Biochemist: The target is a TsaA-like domain-containing protein from Methanocorpusculum: MAELCMNCVPIGFVSSPFKTREDAPKQGRHTDELSIITLEPAYQEAAEGLCIGDDLFVFCWFDRSDRTVLKSRRPGEEQKPPRGIFSNRSPNRPNPIALTLVKLVNIEGSILTVQGLEALDQTPVVDIKPYSEGIDTPRNG

The starting minibinder is: ESPQELIRKYLRMVDGFDGGFEPYKHVGIVLIREVAAQGDPAATREAARRLVERFAERFPDDPAAARLLQARLEALVAEALQ

Folding the sequences together gives this model.
Amino acid sequence: MAELCMNCVPIGFVSSPFKTREDAPKQGRHTDELSIITLEPAYQEAAEGLCIGDDLFVFCWFDRSDRTVLKSRRPGEEQKPPRGIFSNRSPNRPNPIALTLVKLVNIEGSILTVQGLEALDQTPVVDIKPYSEGIDTPRNG
Amino acid sequence: ESPQELIRKYLRMVDGFDGGFEPYKHVGIVLIREVAAQGDPAATREAARRLVERFAERFPDDPAAARLLQARLEALVAEALQ
Repeated sequence: MAELCMNCVPIGFVSSPFKTREDAPKQGRHTDELSIITLEPAYQEAAEGLCIGDDLFVFCWFDRSDRTVLKSRRPGEEQKPPRGIFSNRSPNRPNPIALTLVKLVNIEGSILTVQGLEALDQTPVVDIKPYSEGIDTPRNG
Repeated sequence: ESPQELIRKYLRMVDGFDGGFEPYKHVGIVLIREVAAQGDPAATREAARRLVERFAERFPDDPAAARLLQARLEALVAEALQ
């Protein structure tokens, strides 16, 4: 029996100053660092309606991650047993999709300049969705 | 952040990108807008000048790109300071 495979194509690629994981800031969306997302021409039309100042979820595929990891320790819990990976945000996971909330600070055609993305240079982008306070804010907080 | 701190931060940032003209343009637009928003025209012009200078130092074999970058950033400065 063939395994179920879901096809996902890059919609764009990251340009950033981060060449290795050691170069990337550990604070994610709390950094002032800029990255550039260049959308493939076929998807430029999908950027219509984005505005400077928008908060966006960017989904990246971290292609160099360890996909066999099912448990790891959270930062700051070095003295505790590892937790299941779905309770962690590490990119070392079965499908290494990284979710980052960024600020759109400029857009020109298919070129988005974002603040707070910690992806390595040339990381594939698989999707972008707007942050929506009515949808994305936790309920019963 | 002061204009000088912003300029230093963004110049360090563009040094980390591979590629030539495009990172300097896109990052430069953000820097120029941010400095201009602080109401300091001299620093806004300085930001543009230093970006072009840094680009020309890194890519001395492409003076046409340096002139294009300069034209683009000077137009942005003029617009931002109106």

Structural biologist: All structures and outcomes here are computational predictions, not experimental measurements.

Biochemist: The binder's Lys9, in helix 1, forms a salt bridge with the target's Asp32. What does Lys9→Ile do?

Structural biologist: It scores below the starting design. Ile9 only grazes Asp32, and although the binder's His26 gains hydrogen bonds to target Asn106 and Thr113, these apparently cannot offset the lost charge pair.

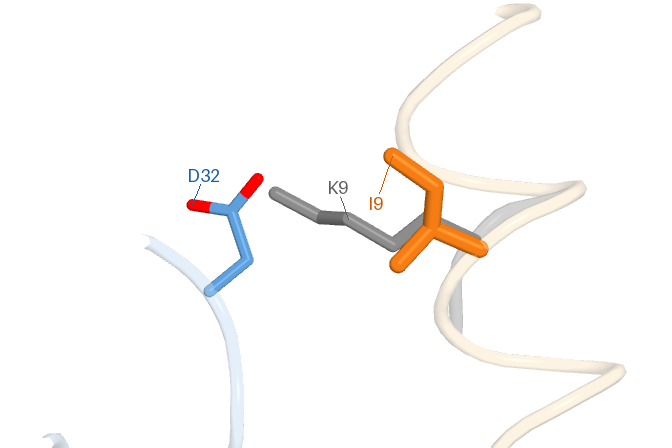
Lys9→Ile beside Asp32, with the old side chain gray, the new one orange and target residues blue. These views use one predicted model apiece and draw its polar contacts as dashes; the description keeps to bonds found in a majority of the models.

Biochemist: And Lys9→Ser, at the same salt bridge?

Structural biologist: The calculation strongly disfavors it and finds no reliable pose. Serine is short and uncharged, so it probably cannot replace lysine opposite Asp32.

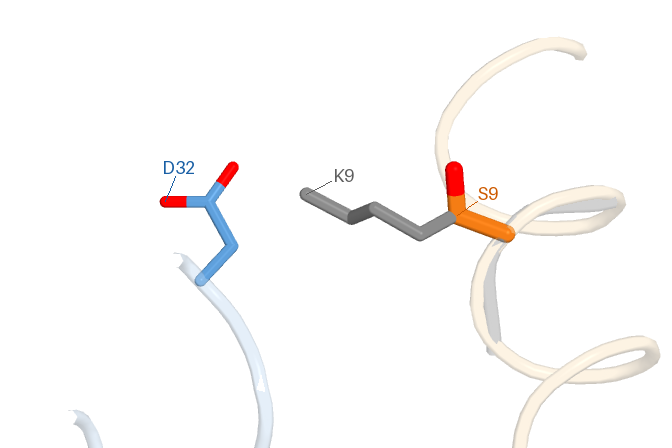
Lys9→Ser near target Asp32, laid onto the starting design's pose.

Biochemist: Binder Pro23, in helix 2, lightly touches target Ile36. What about Pro23→Gly?

Structural biologist: That falls far below the starting design. Gly23 still brushes Ile36. Binder Arg72 gains a salt bridge to target Glu108, while binder Phe17 loses contact with target Ser15. Flexible glycine may loosen the helix and its neighboring loop.

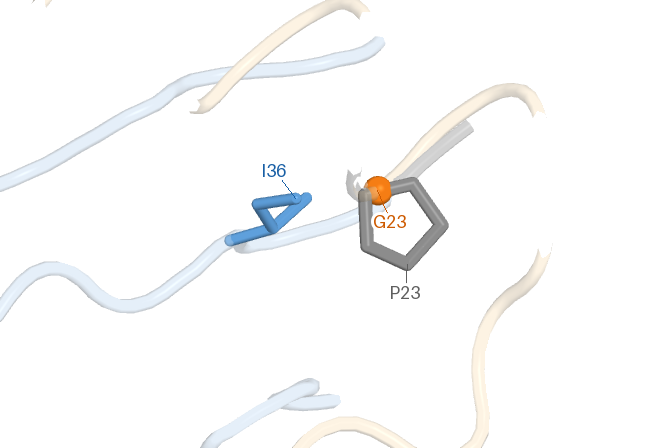
Pro23→Gly near target Ile36.

Biochemist: Binder Glu34, in helix 2, has no lasting target contact. How does Glu34→Lys fare?

Structural biologist: It is favored and becomes the current lead. Lys34 makes no steady contact either, but the Arg72 bridge to target Glu108 appears. That bridge also accompanied Pro23→Gly, so it guarantees nothing. More positive charge may suit this acidic target surface.

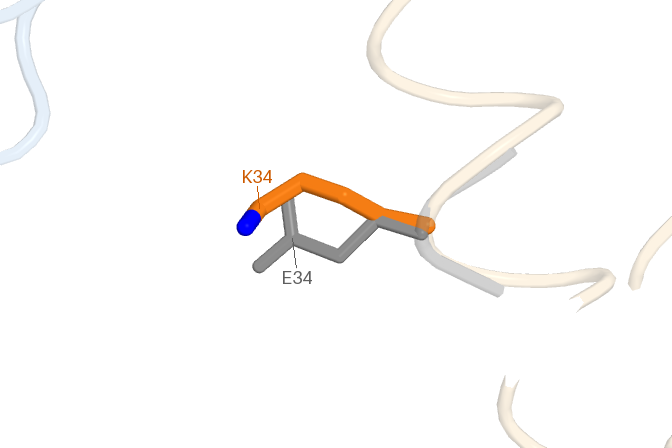
Glu34→Lys, with no target residue close enough to draw.

Biochemist: Now take Tyr10→Trp, Phe17→Met, Asp18→Ser and Lys25→Arg together. On the target, Tyr10 rests against Leu34, Phe17 covers Ser15, Ser16, Pro17 and Ile36, Asp18 sits near the like-charged Asp121, and Lys25 grazes Glu108.

Structural biologist: The combination scores far below the current lead. Trp10 keeps Leu34, and Met17 trades Ile36 for Leu34. Ser18 hydrogen-bonds to target Ser15, Asp121 and Gln122, and Arg25 pairs with Glu108 while the Arg72 bridge disappears. Losing the Phe17 ring may be costly, but these mutations cannot be separated.

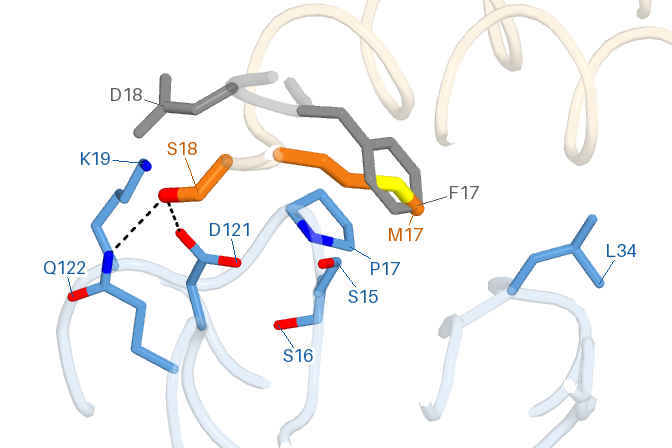
Phe17→Met and Asp18→Ser with target Ser15, Ser16, Pro17, Leu34, Asp121 and Gln122.

Biochemist: What about Asp18→Ser with Glu22→Leu, His26→Gln and Ala80→Leu? Besides Asp18 facing target Asp121, Glu22 skims target Ile111, His26 lies against Ile36 and Ile111, and Ala80 has no steady contact.

Structural biologist: This variant scores above the current lead and replaces it, carrying all four mutations forward. Ser18 hydrogen-bonds to target Lys19 and Asp121, and Leu22 settles against Ile36. Gln26 keeps both isoleucine contacts and adds hydrogen bonds to Asn106, Glu108 and Thr113, while Leu80 stays off the interface. Less repulsion, better packing and new hydrogen bonds could all contribute.

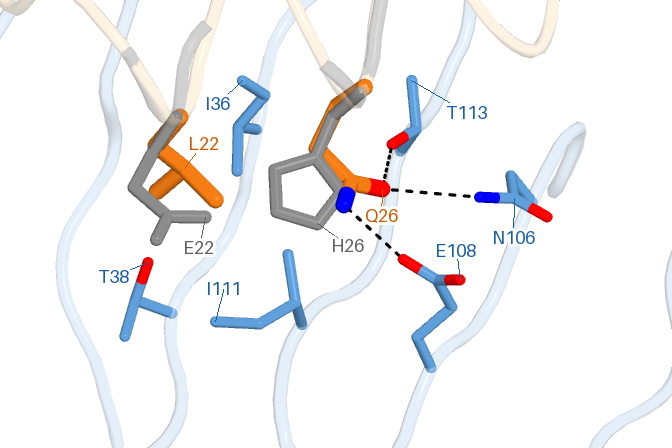
His26→Gln and Glu22→Leu with target Ile36, Asn106, Glu108, Ile111 and Thr113.

Biochemist: With Gln26 holding those hydrogen bonds and both isoleucines, what does Gln26→Asp do?

Structural biologist: It is heavily disfavored. Asp26 retains Ile111 but loses the hydrogen bonds and puts a negative charge beside target Glu108. Binder Leu22 also leaves Ile36, and binder Arg33 loses its hydrogen bond to Asn106. The site seems to need glutamine's reach and neutral amide.

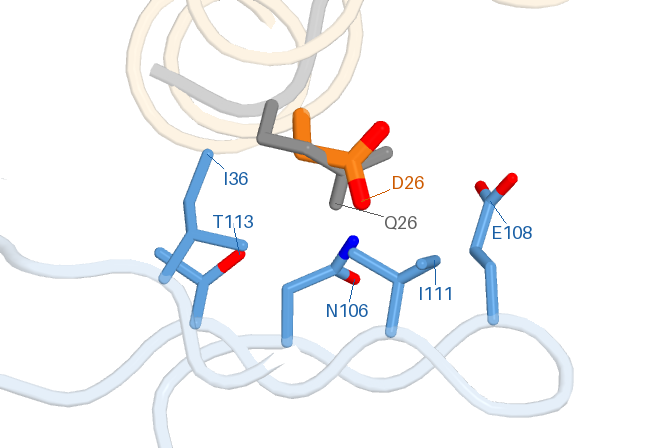
Gln26→Asp with target Ile36, Asn106, Glu108, Ile111 and Thr113.

Biochemist: Binder Met13, in helix 1, lies against target Glu33 and Leu34. How about Met13→Ile?

Structural biologist: The calculation disfavors it. Ile13 loses both contacts and merely brushes Asp32. The shorter, branched side chain probably cannot reach where methionine does.

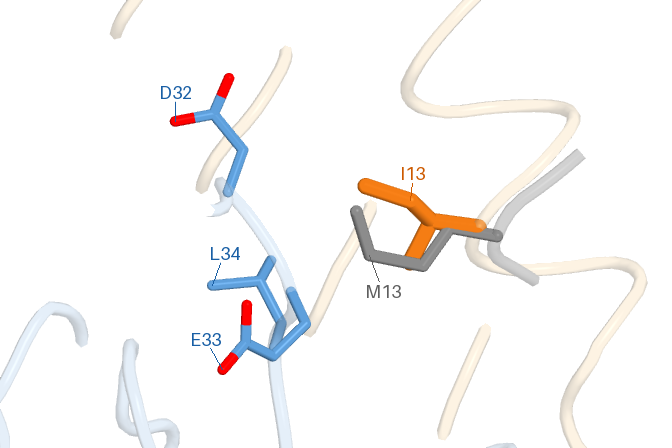
Met13→Ile with target Asp32, Glu33 and Leu34.

Biochemist: Phe17, in the binder's loop, covers target Ser15, Ser16, Pro17 and Ile36. What happens with Phe17→Ala?

Structural biologist: It scores far below the current lead, with no dependable pose. A methyl group cannot cover that patch, which suggests the ring anchors the loop.

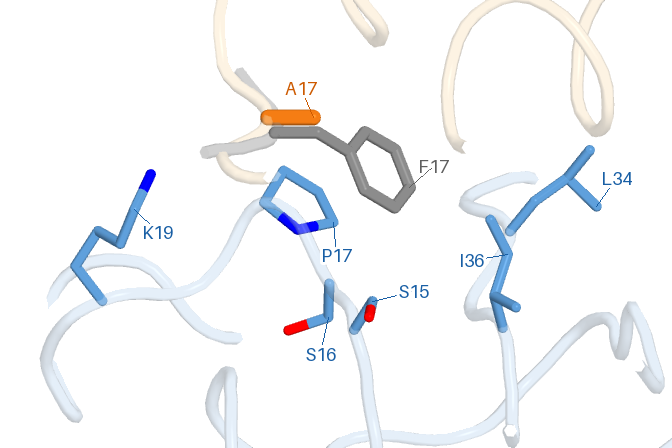
Phe17→Ala on the earlier design's pose, with target Ser15, Ser16, Pro17 and Ile36.

Biochemist: In the current lead, binder Tyr10 only just reaches target Leu34. And Tyr10→Val?

Structural biologist: That is disfavored. Valine has no steady target contact, so even tyrosine's light touch may matter, or its ring may support the binder's fold.

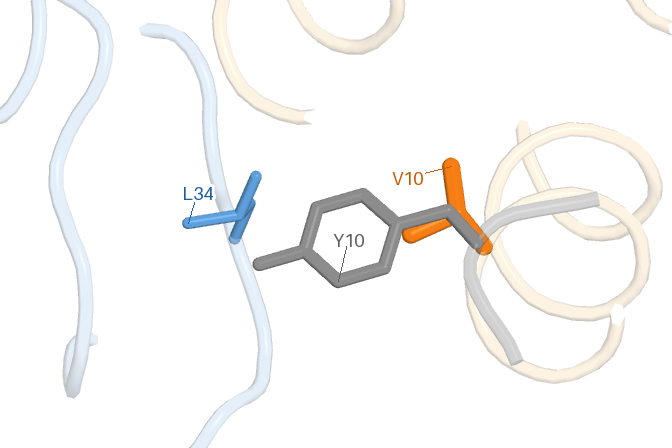
Tyr10→Val near target Leu34.

Biochemist: Binder Ile29, in helix 2, skims target Asn106 and Glu108. What does Ile29→Glu give?

Structural biologist: It scores about level with the current lead, which stays. Glu29 hydrogen-bonds to Asn106 but sits near the like-charged Glu108, and binder Gln26 loses its bond to Thr113 while gaining a backbone bond with Asn106. Gains and losses plausibly cancel.

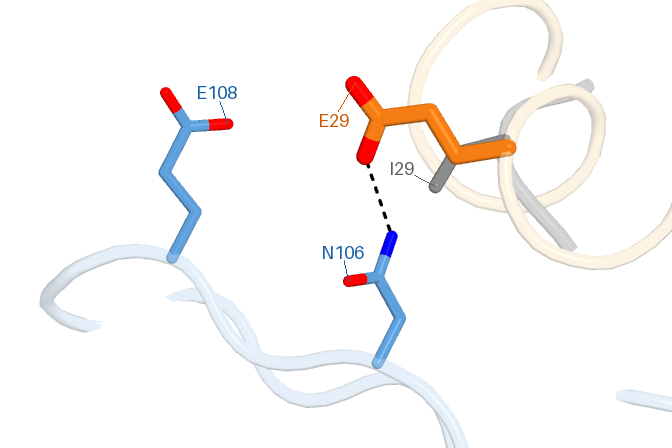
Ile29→Glu with target Asn106 and Glu108.

Biochemist: Binder Val30 nestles against target Leu34 and Val105. What about Val30→Tyr?

Structural biologist: The calculation is essentially indifferent, so valine stays. Tyr30 keeps both contacts and adds a hydrogen bond to target Gln115. There seems to be room for a ring, but little reward.

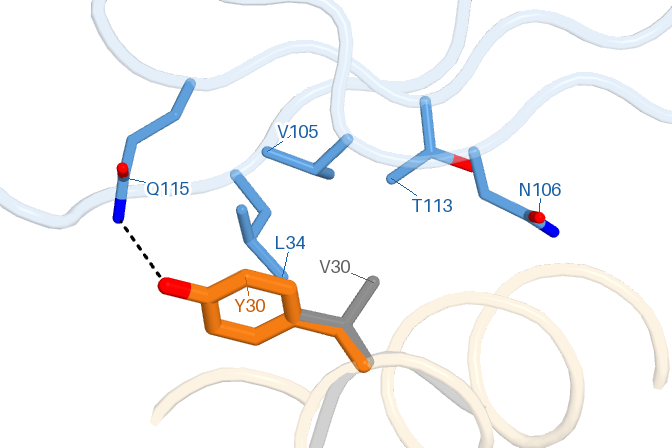
Val30→Tyr with target Leu34, Val105 and Gln115.

Biochemist: Consider Phe17→Val, Leu22→Ile, Gln26→Leu and Arg33→Met. On the target, Phe17 covers the Pro17 patch, Leu22 touches Ile36, Gln26 bonds to Asn106, Glu108 and Thr113, and Arg33 bonds to Asn106.

Structural biologist: Together they are strongly disfavored, and no trustworthy pose emerges. The ring and both hydrogen-bonding side chains go at once, which probably removes too much, though no single mutation can be blamed.

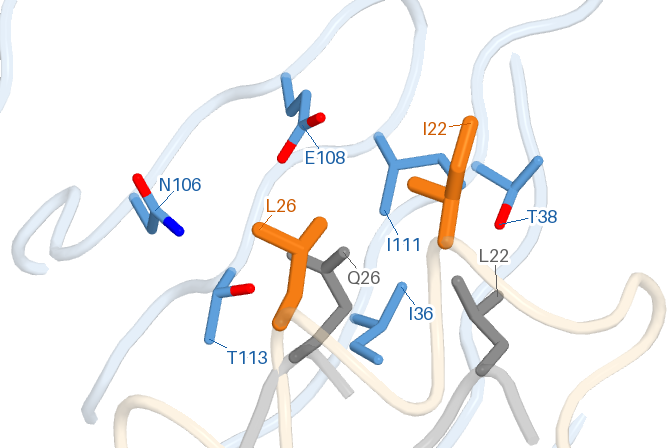
Gln26→Leu and Leu22→Ile with target Ile36, Asn106, Glu108, Ile111 and Thr113.

Biochemist: Binder Leu68, in helix 4, makes no steady contact with the target. How does Leu68→Glu do?

Structural biologist: It is favored and becomes the current lead. Glu68 does not engage the target either, so the contacts leave this result unexplained.

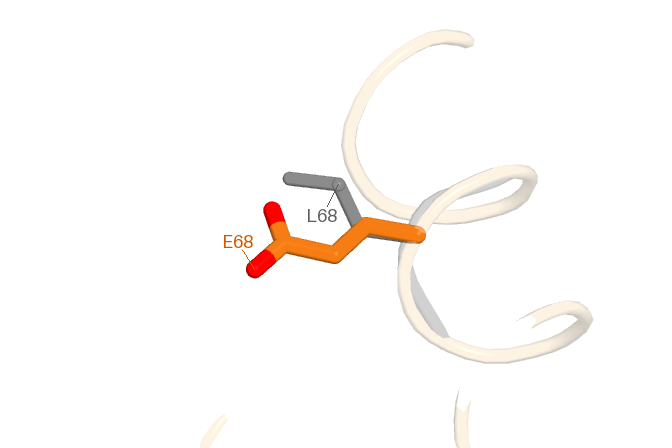
Leu68→Glu, with no target residue close enough to draw.

Biochemist: Back at the binder ring covering target Ser15, Ser16, Pro17 and Ile36, what does Phe17→Asn do?

Structural biologist: It lands far below the current lead. Asn17 keeps the serines but loses Pro17 and Ile36, and binder Gln26 loses its bond to Thr113. A small polar amide appears to be a poor match for the nonpolar part of that patch.

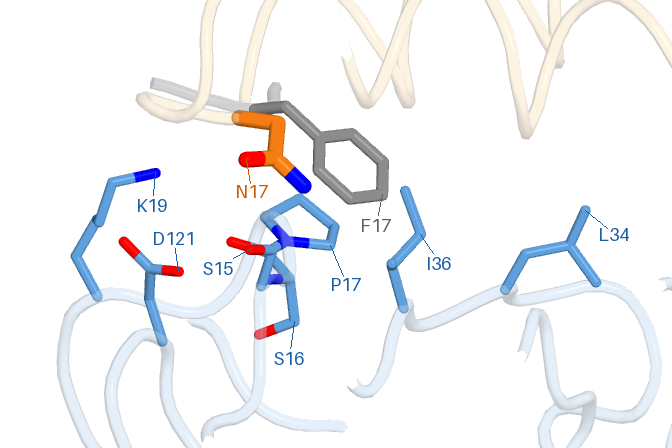
Phe17→Asn with target Ser15, Ser16, Pro17 and Ile36.

Biochemist: Binder Leu22 now contacts target Ile36 and Ile111. And Leu22→Gly?

Structural biologist: The variant scores below the current lead. Glycine touches neither, suggesting that leucine's nonpolar packing contributes, though glycine may also weaken helix 2.

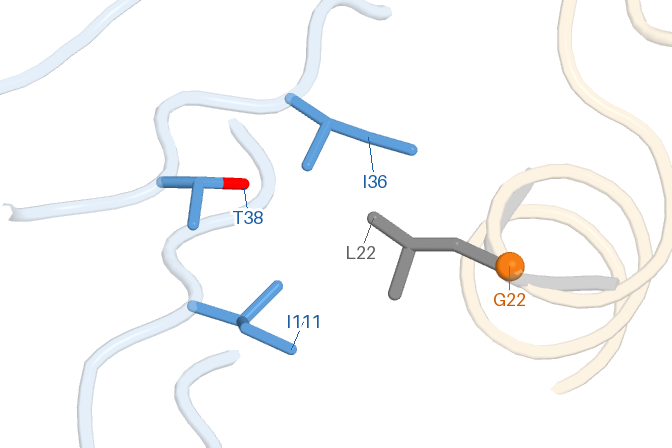
Leu22→Gly with target Ile36, Thr38 and Ile111.

Biochemist: What about Glu1→Trp, Lys9→Arg, Gln26→Glu and Arg33→Phe? Glu1 sits near the like-charged target Asp32, Lys9 pairs with it, Gln26 bonds to Asn106, Glu108 and Thr113, and Arg33 bonds to Asn106.

Structural biologist: The calculation strongly disfavors the set and cannot place it reliably. Glu26 would put an acid beside target Glu108, as Asp26 did, and Phe33 cannot supply arginine's hydrogen bond. Either could matter, but neither is isolated.

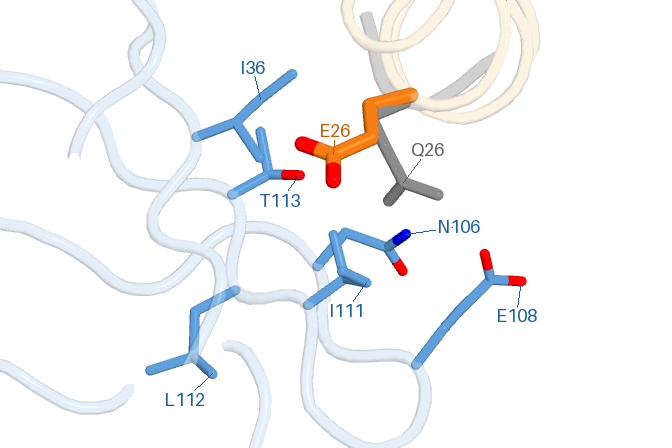
Gln26→Glu on the earlier design's pose, with target Ile36, Asn106, Glu108, Ile111 and Thr113.

Biochemist: And Lys9→His, Pro23→Tyr, Gln26→Thr and Arg72→Tyr? Lys9 and Arg72 pair with target Asp32 and Glu108, Pro23 grazes Ile36, and Gln26 holds its hydrogen bonds.

Structural biologist: This scores far below the current lead, again without a credible pose. Both salt bridges are presumably lost, and threonine is probably too short to replace glutamine, but the individual effects are unknown.

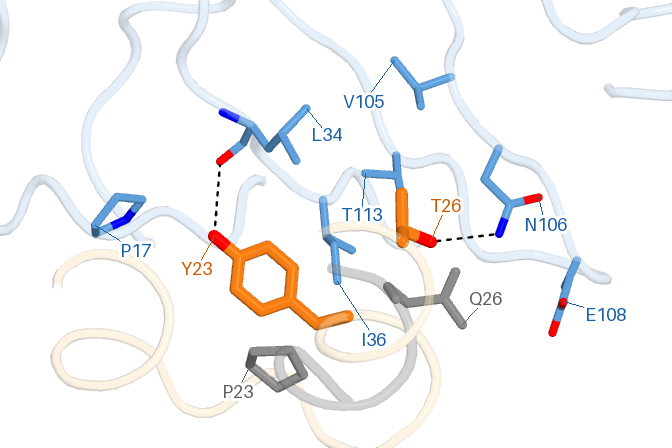
Gln26→Thr and Pro23→Tyr with target Pro17, Ile36, Asn106, Glu108 and Thr113.

Biochemist: Binder Ala42, in helix 3, has no lasting target contact. What does Ala42→Glu do?

Structural biologist: The outcome is about the same, so the current lead stands. Glu42 also stays clear of the target, which likely explains the indifference.

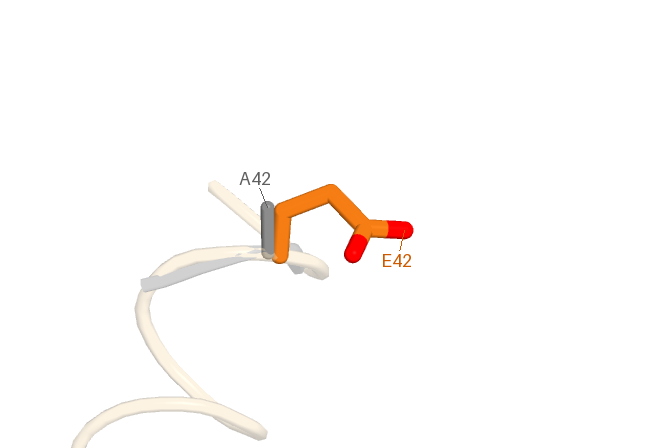
Ala42→Glu, with no target residue close enough to draw.

Biochemist: Which design comes out best overall?

Structural biologist: The one carrying Asp18→Ser, Glu22→Leu, His26→Gln, Glu34→Lys, Leu68→Glu and Ala80→Leu. It scores far above the starting design, with a confidently predicted interface. Its sequence is: ESPQELIRKYLRMVDGFSGGFLPYKQVGIVLIRKVAAQGDPAATREAARRLVERFAERFPDDPAAARELQARLEALVAELLQ

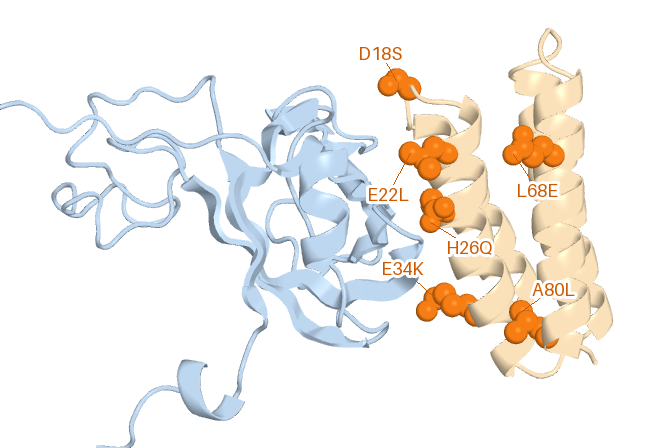
The final complex, with the target pale blue, the binder pale orange and side chains that differ from the start as orange spheres.

Biochemist: So what does this target want from a binder?

Structural biologist: The predictions favor nonpolar cover for the target's Pro17, Leu34, Ile36, Val105 and Ile111. On the binder, that means an aromatic ring at position 17, leucine at 22, long Met13, Tyr10, Val27, and valine or tyrosine at 30.

Around that patch, they favor binder Lys9 opposite target Asp32, and neutral Gln26 bonding to Asn106, Glu108 and Thr113. In the best design, binder Ser18 also bonds to Asp121 and Arg33 to Asn106, while Lys25 and Arg72 pair with Glu108, though none of these is tested alone. Lys34 and Glu68 are favored without direct contacts.

The predictions argue against shrinking the side chains at binder positions 10, 13, 17 and 22, removing the charge at 9, placing an acid at 26, or replacing Pro23 with glycine.